Engineer: The target is a beta-fructofuranosidase from Chloroflexota, possibly just one domain of it: MQHKHSNDHQRTAYHFQSPSNWMNDPNGLVQWKGNYHLFYQYNPSGPLSDKIHWGHAMSPDLLHWTHLPIALSPTEGGPDEDGCWSGCLVNNNGTPTLVYSGNAHGRQLPCIATGSDDLLTWQKHPGNPVVADWPAGLDIVEFRDHCVWQESELWYQVIGSGFKGVGGAALLYRSVDLLTWEYLQPLCVGNKDETGTMWECPDLFPLGINMS

The starting design is a 71-residue minibinder: GFNVLVDAYVDDDGYRNIDVAIPNGEGMAFRLRFRFDDDDDDADIEDRIRAAIEVALLLFPPLLAIRRRRR

Folding the sequences together gives this model.
């Protein structure tokens, strides 16, 4: 297994097998208005010291891809000024919405951006970050990356984390509107010797698409 | 059954990682990354992979229910 630059494995070969080409790791795939849209972590300037953006591609058939303008770029002075890290896209009552980790000053906090109907332009929410700080009273070491879902009328997210000296964790939050989030509980906490000190993601990505 | 995809590696920051991906049967896979910040050469990588798979399977159903973007 080859050591790599830190963001993900989109540019490397994996060494396990399934019956198909299963070697992609994007931020999200969505079918929207008759086309597939793929968002991915993108460094337009190259080396690891550069800030991560969200790249964007579109396909009518999952085979032929058109590159689109960058969806998210870091904003100087904002909660993602050091990078727009991983997240997901959800459909909020017809409004396409990105929920992502805004990286600034060594900490990552959930941020949201709403998109135009064609998914080409994205407006960051002026109230970002939508979770103002790591949960109070928890002795955690990291707090980033999240998967968001809706069940009935409530939104939920799980944020990757780790309890200091204990192990990795998945922290559960709830919201009615994606803008105000209530910490509920750890969904799962691991043993650091068994499953590591920090858990990142989760995310859902397409199999059989070679974008790297 | 279904296949579980595993990748064990050291990232650019020197952390050992295990990525577990679980295909959902619809052309997508759920992924979770487990980061280790130690140099514990005594750890059995097979035991760590097994434990990581168990956690990923535990978390798999709740997270996939909300990612049905086309249904």
């Amino acid at each position: 297994m080859q050591h790599k630059h830190s963001n993900d494995h989109q540019r490397t070969a994996y060494h396990f097998q399934s019956p198909s080409n299963w070697m992609n790791d994007p931020n999200g795939l969505v079918q929207w208005k008759g086309n597939y849209h793929l968002f991915y972590q993108y460094n337009p300037s190259g080396p690891l010291s550069d800030k991560i953006h969200w790249g964007h591609a579109m396909s009518p058939d999952l085979l032929h891809w058109t590159h689109l303008p960058i969806a998210l770029s870091p904003t100087e002075g904002g909660p993602d000024e050091d990078g727009c890290w991983s997240g997901c896209l959800v459909n909020n009552n017809g409004t396409p919405t990105l929920v992502y980790s805004g990286n600034a000053h060594g900490r990552q906090l959930p941020c949201i951006a709403t998109g135009s109907d064609d998914l080409l332009t994205w407006q960051k929410h002026p109230g970002n970050p939508v979770v103002a700080d790591w949960p109070a009273g928890l002795d955690i070491v990291e707090f980033r990356d999240h998967c968001v879902w809706q069940e009935s009328e409530l939104w939920y997210q799980v944020i990757g984390s780790g309890f200091k000296g204990v192990g990795g964790a998945a922290l559960l939050y709830r919201s009615v509107d994606l803008l105000t989030w209530e910490y509920l509980q750890p969904l799962c906490v691991g043993n650091k010797d068994e499953t590591g000190t920090m858990w990142e993601c989760p995310d859902l990505f397409p199999l059989g698409i070679n974008m790297s | 059954g279904f296949n579980v995809l595993v990748d064990a590696y050291v990232d650019d920051d020197g952390y050992r990682n295990i990525d577990v991906a679980i295909p959902n049967g619809e052309g997508m896979a759920f992924r979770l990354r487990f980061r280790f910040d130690d140099d514990d050469d005594d750890a059995d990588i097979e035991d760590r992979i097994r434990a990581a798979i168990e956690v990923a399977l535990l978390l798999f159903p709740p997270l996939l229910a909300i990612r049905r973007r086309r249904r």

Where do they meet?

Analyst: The binder's third strand, Met28 to Phe36, runs along the target's Thr197 to Leu207 through backbone hydrogen bonds. Its helix lies over the target's Leu187, Trp199 and Trp149. All structures and binding effects here are computed, and none is measured.

Engineer: What happens with binder Arg31 to Glu and Arg67 to Gly?

Analyst: Predicted affinity falls sharply, and the model cannot place the mutant reliably. Arg31, on the third strand, forms a salt bridge with the target's Asp203, which glutamate would probably repel. Arg67 has no lasting contact, but glycine could weaken its helix.

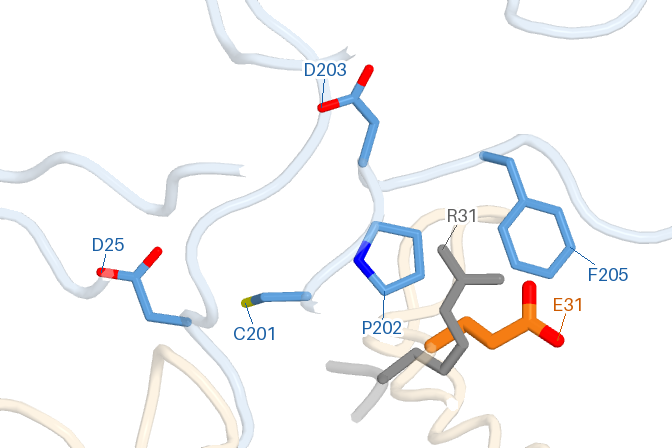
Arg31 to Glu near the target's Asp203 and Phe205, with the old side chain gray, the new one orange and target residues blue. Each close-up shows one of several predicted models, with close polar atoms joined by dashes; the description keeps to bonds found in a majority of the models.

Engineer: And Arg48 to Tyr with Arg69 to Leu, both in the helix?

Analyst: This mutant is far less likely to bind, by the model, and has no dependable placement. Arg48 donates a hydrogen bond to the backbone of the target's Asp193, which tyrosine may be unable to reproduce. Arg69 has no regular partner, though its replacement could also contribute.

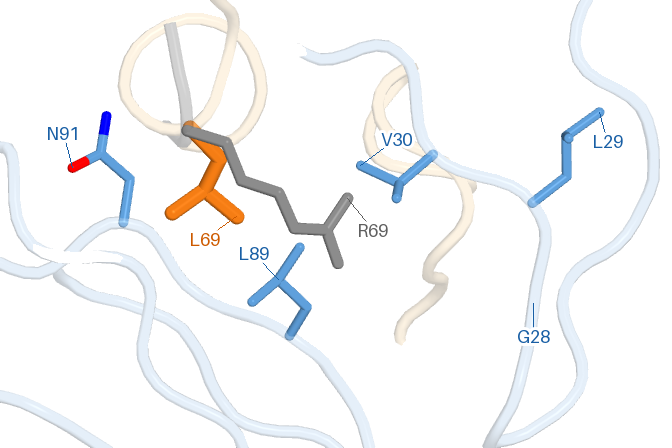
Arg69 to Leu, with the target's Leu29, Val30 and Leu89.

Engineer: What about Asp12 to Gln and Ala52 to Leu?

Analyst: Predicted affinity decreases greatly, leaving the complex uncertain. Asp12, in a loop, only grazes the target's His5 and Ser6, and helical Ala52 just brushes its Thr195. Leucine might crowd that spot, but such faint contacts explain little.

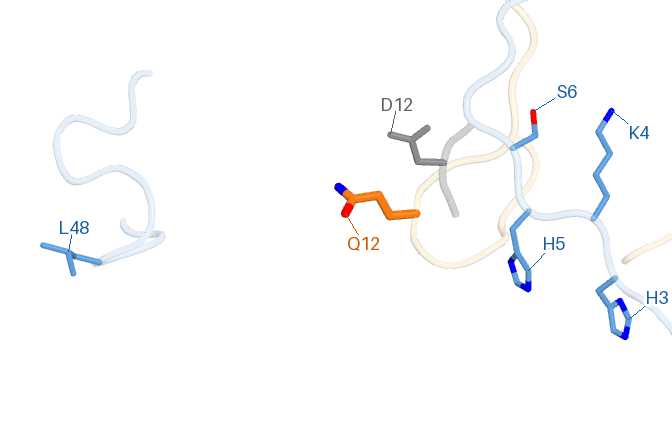
Asp12 to Gln beside the target's His5 and Ser6.

Engineer: Suppose we take Asp12 to Leu and Arg33 to Glu.

Analyst: Predicted affinity falls steeply, with no trustworthy arrangement of the chains. Arg33, on the third strand, pairs with the target's Asp25 and Glu200, so glutamate would bring negative charge to an acidic patch. Losing Asp12 may matter too.

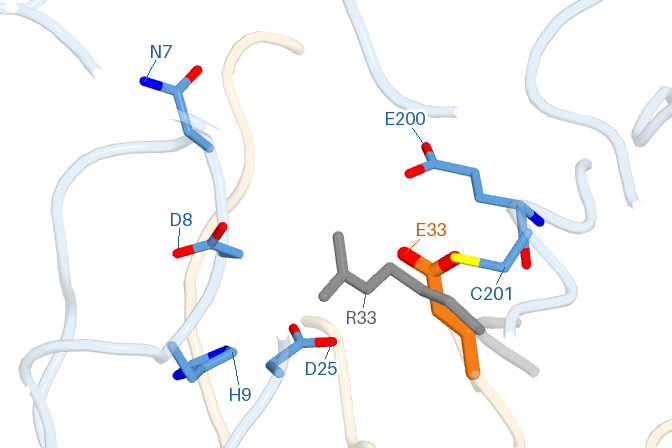
Arg33 to Glu, overlaid on the working design's pose, near the target's Asp25 and Glu200.

Engineer: How do Val6 to Asn and Leu63 to Phe fare?

Analyst: By the model, the mutant is much less likely to bind, and its position is unresolved. Helical Leu63 rests against the target's Cys147 and Trp149, where a rigid ring may fit poorly. Val6 hardly reaches the target's His15, but asparagine could destabilize the binder's first strand.

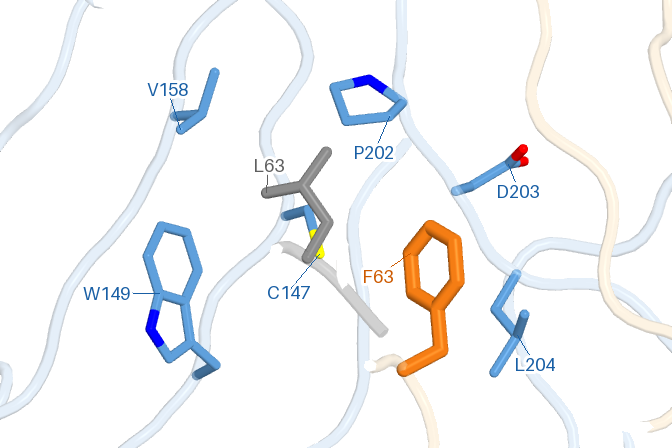
Leu63 to Phe, overlaid on the working design's pose, near the target's Cys147 and Trp149.

Engineer: What do Phe36 to Thr and Arg69 to Trp do?

Analyst: They bring a large decrease in predicted affinity, and no convincing complex forms. Phe36 ends the third strand and covers the target's Glu194, Thr195 and Gly196, a surface threonine is probably too small to span. The helix replacement prevents a firm attribution.

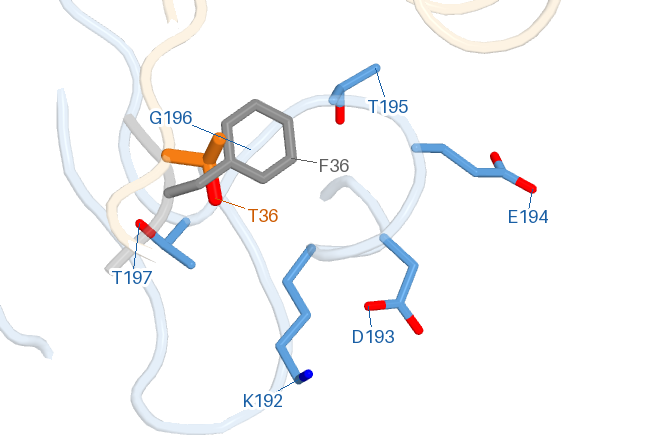
Phe36 to Thr beside the target's Glu194, Thr195 and Gly196.

Engineer: And Asp11 to Glu with Leu63 to Lys?

Analyst: Predicted affinity is essentially unchanged, so we keep the starting design. Position 11, on the first strand, engages nothing either way. Lys63 gives up leucine's contacts and the binder moves, with Phe30 gaining the target's Leu204 and Arg35 losing its salt bridge to the target's Glu142. Leu63 seems dispensable here, and flexible lysine may escape crowding that phenylalanine cannot.

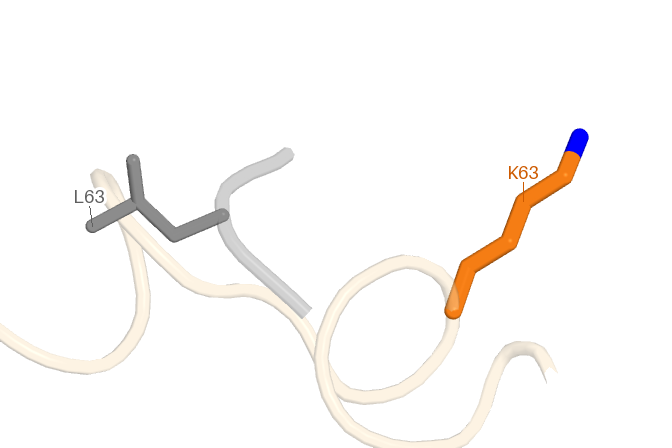
Leu63 to Lys, with the old binder overlaid on the new pose and no target residue near enough to show.

Engineer: What follows from Asn3 to Pro and Arg33 to Ile?

Analyst: Predicted affinity drops a long way, and the model finds no reliable fit. Asn3 is in a loop without a persistent contact. Isoleucine cannot make Arg33's salt bridges to the target's Asp25 and Glu200. Both Arg33 mutants suggest this acidic patch suits a positive residue, though neither isolates it.

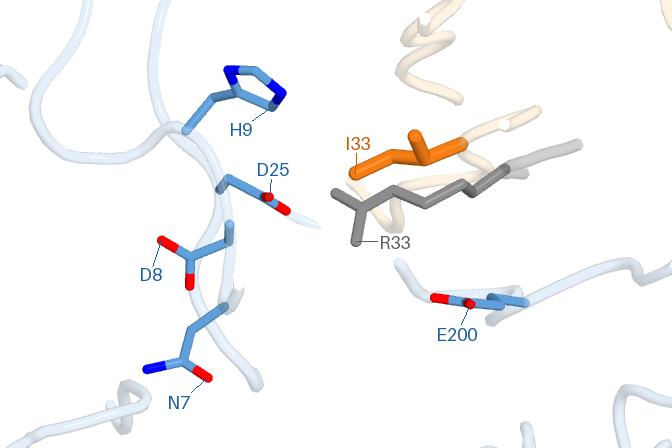
Arg33 to Ile, overlaid on the working design's pose, near the target's Asp25 and Glu200.

Engineer: How about Val6 to Leu and Phe30 to Lys?

Analyst: The mutant is less likely to bind, by the model. The binder shifts, and Leu6 lacks valine's faint touch on the target's His15. Lys30, on the third strand, still meets the target's Pro202, but a charged chain probably suits that nonpolar ring less well than phenylalanine.

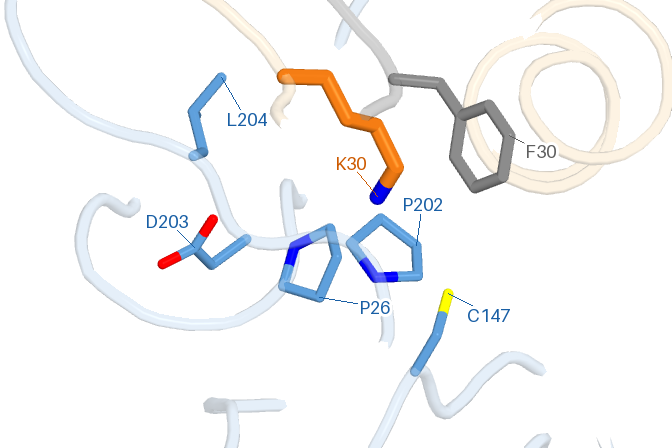
Phe30 to Lys near the target's Pro202 and Leu204.

Engineer: What about Val10 to Ile and Asp11 to Asn?

Analyst: Predicted affinity rises sharply, and this becomes the working design. Neither first-strand position holds the target before or after, so the effect looks indirect. As the binder resettles, Leu32, Arg35 and Leu59 gain contact with the target's Trp199, Glu200 and Cys188, respectively. Binder Asp38 no longer sits near the target's Asp193, perhaps easing repulsion, while Ala21 and Phe30 lose contacts.

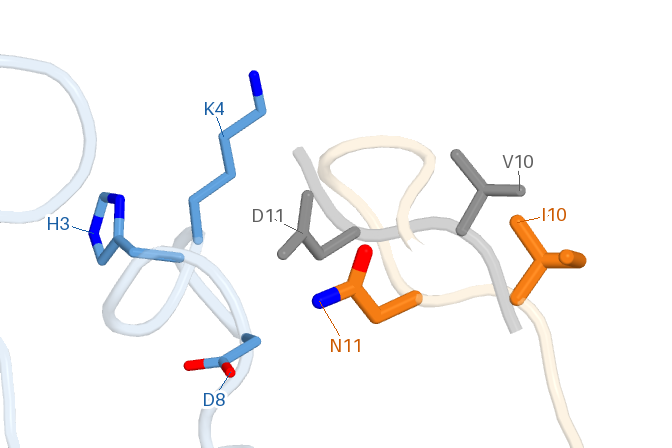
Val10 to Ile and Asp11 to Asn, with the target's His3, Lys4 and Asp8.

Engineer: From there, what of Asp19 to Tyr and Phe36 to Met?

Analyst: Predicted affinity decreases steeply, and the placement becomes unreliable. Asp19, on the second strand, has no stable partner. Methionine is hydrophobic but lacks the flat face that Phe36 lays over the target's Glu194 to Gly196, which may be the cost.

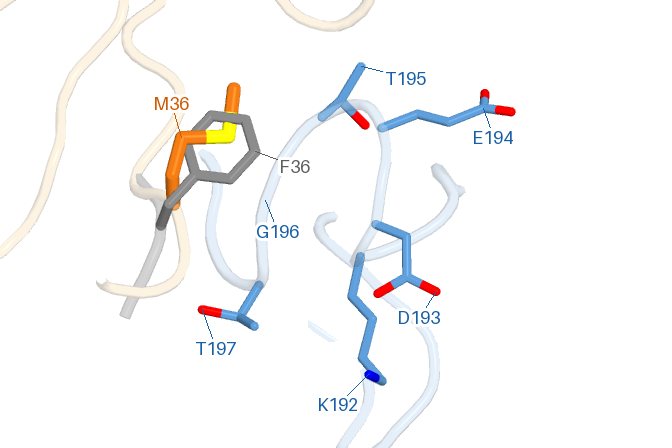
Phe36 to Met beside the target's Glu194, Thr195 and Gly196.

Engineer: And Ala8 to Ser with Pro62 to Lys?

Analyst: Predicted affinity increases, and both replacements carry forward. Ser8, on the first strand, now just brushes the target's His3. Where Pro62 had no contact, lysine hydrogen-bonds to the backbone of the target's Leu187, and removing proline may also steady the helix. The binder adjusts, bringing Asn24 against the target's Leu207. Arg33 loses its salt bridge to the target's Glu200, so that pairing appears optional.

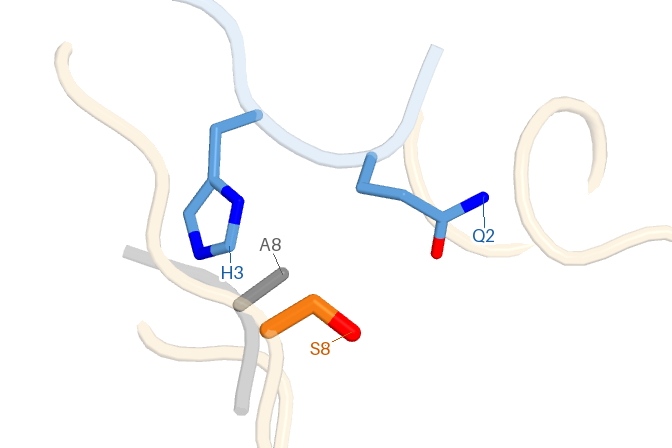
Ala8 to Ser near the target's Gln2 and His3.

Engineer: What happens with Arg31 to Tyr and Phe36 to Leu?

Analyst: The mutant is far less likely to bind, by the model. Tyr31 keeps the backbone bond to the target's Asp203 and touches its Cys201, but the salt bridge is gone. Leu36 reaches only the target's Thr195, giving up Glu194 and Gly196. Either loss could be responsible.

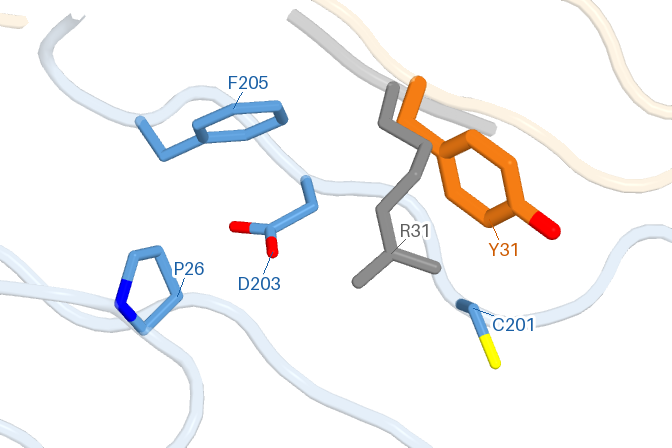
Arg31 to Tyr near the target's Cys201, Asp203 and Phe205.

Engineer: How do Phe34 to Asn and Asp37 to Ala turn out?

Analyst: Predicted affinity falls heavily. Asn34, on the third strand, retains contact with the target's Thr195 and Trp199 and even hydrogen-bonds to the latter, but probably buries less nonpolar surface than phenylalanine. In the following loop, Ala37 still touches the target's Thr197 but cannot make aspartate's hydrogen bond to it.

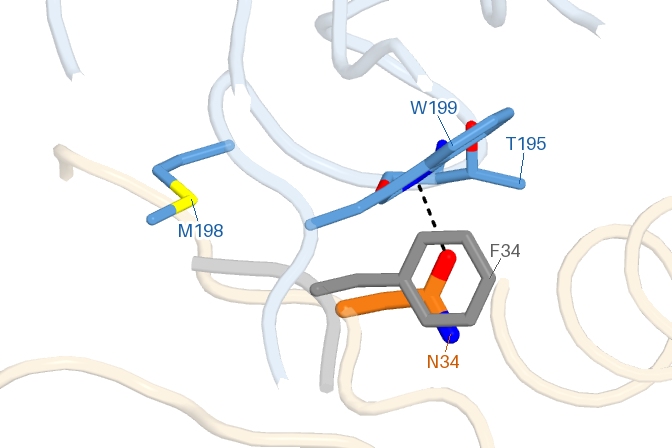
Phe34 to Asn beside the target's Thr195, Met198 and Trp199.

Engineer: What about Arg35 to Tyr and Ile49 to Val?

Analyst: There is a large decrease in predicted affinity. Tyr35 preserves the strand pairing and hydrogen-bonds to the target's Glu200, but loses arginine's salt bridges to Glu142 and Glu200. Those seem to outweigh any repulsion from the target's nearby Arg144. Helical Val49 newly touches the target's Tyr14, while binder Asp37 loses its hydrogen bond to the target's Thr197.

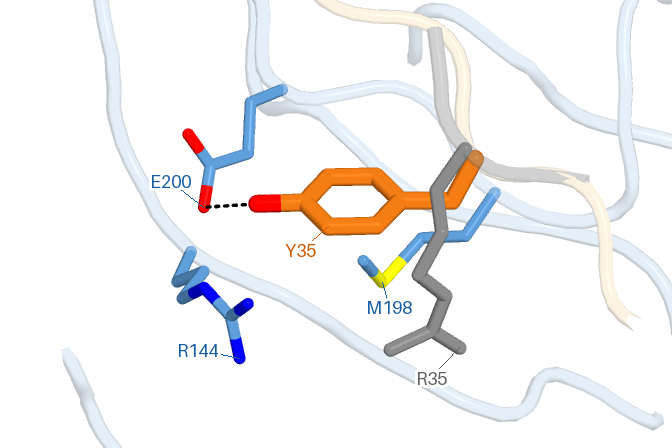
Arg35 to Tyr, with the old binder overlaid on the new pose, near the target's Arg144, Met198 and Glu200.

Engineer: And Asn3 to Asp with Arg70 to His?

Analyst: This mutant is more likely to bind, by the model, and becomes the working design. Position 3 stays out of contact. Near the helix's end, Arg70 only skims the target's Glu151 and Ser152, whereas histidine settles against Glu151 and Leu154 and hydrogen-bonds to Tyr156. Its compact polar ring plausibly explains the gain, though the replacements come together.

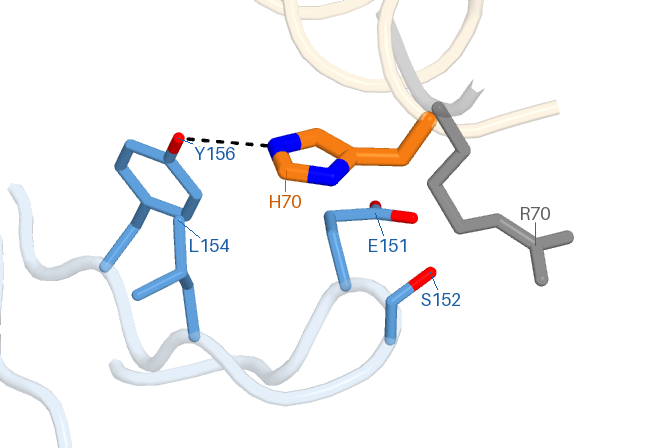
Arg70 to His among the target's Glu151, Ser152, Leu154 and Tyr156.

Engineer: What do Leu5 to Asp and Ala51 to Ser do?

Analyst: Predicted affinity falls sharply. Position 5 has no lasting target contact in either form, and helical Ser51 meets the target's Glu194 as alanine does. Aspartate may unsettle the first strand, indirectly shifting the binder. Asn24, Lys62 and His70 lose their respective holds on the target's Leu207, Leu187 backbone and Leu154.

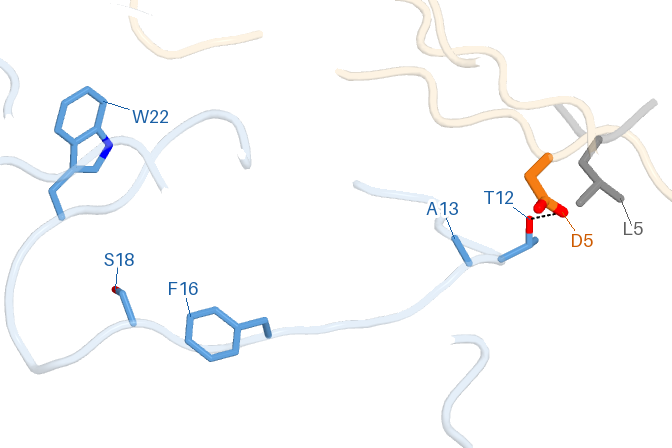
Leu5 to Asp, with the target's Phe16, Ser18 and Trp22.

Engineer: How about Val4 to Ile and Ala21 to Leu?

Analyst: Predicted affinity decreases. Loop position 4 stays clear of the target. On the second strand, Leu21 keeps alanine's contact with the target's Trp22 and adds Phe205, but its bulk may displace the binder. Arg31 loses its salt bridge to the target's Asp203, and Asn24 and His70 lose the target's Leu207 and Leu154.

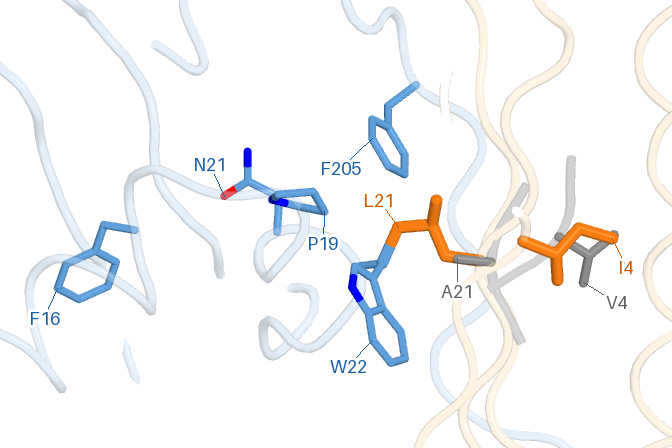
Ala21 to Leu and Val4 to Ile, with the target's Phe16, Trp22 and Phe205.

Engineer: Which design comes out best overall?

Analyst: The one carrying Asn3 to Asp, Ala8 to Ser, Val10 to Ile, Asp11 to Asn, Pro62 to Lys and Arg70 to His. Its predicted affinity is far above the start's, and its interface is modelled with confidence: GFDVLVDSYINDDGYRNIDVAIPNGEGMAFRLRFRFDDDDDDADIEDRIRAAIEVALLLFPKLLAIRRRHR

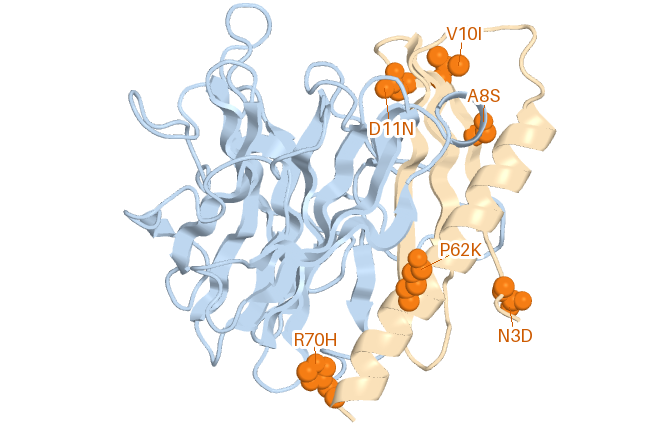
The final complex, with the target pale blue, the binder pale orange and side chains that differ from the start as orange spheres.

Engineer: So what does this target want from a binder?

Analyst: The predictions favor a strand paired with the target's Thr197 to Leu207, alternating positive and hydrophobic side chains. Binder Arg31 complements the target's Asp203, and Arg35 its Glu142 and Glu200. Arg33 is worth keeping, though its salt bridges do not persist. Phe30, Leu32, Phe34 and Phe36 cover the target from Leu204 back to Glu194, and Asp37 hydrogen-bonds to its Thr197.

Along the helix, they favor hydrophobic Val55 and Leu59 against the target's Trp199 and Leu187, with hydrogen bonds from Arg48, Lys62 and His70 to the target's Asp193 backbone, Leu187 backbone and Tyr156. Binder Ile10 and Asn11 seem to help indirectly.

Since every mutant pairs two replacements, the warnings are inferences. Avoid neutralizing or reversing the strand's arginines, trading its phenylalanines for smaller or polar residues, adding bulk at binder position 21 or a ring at 63, and putting charge at 5.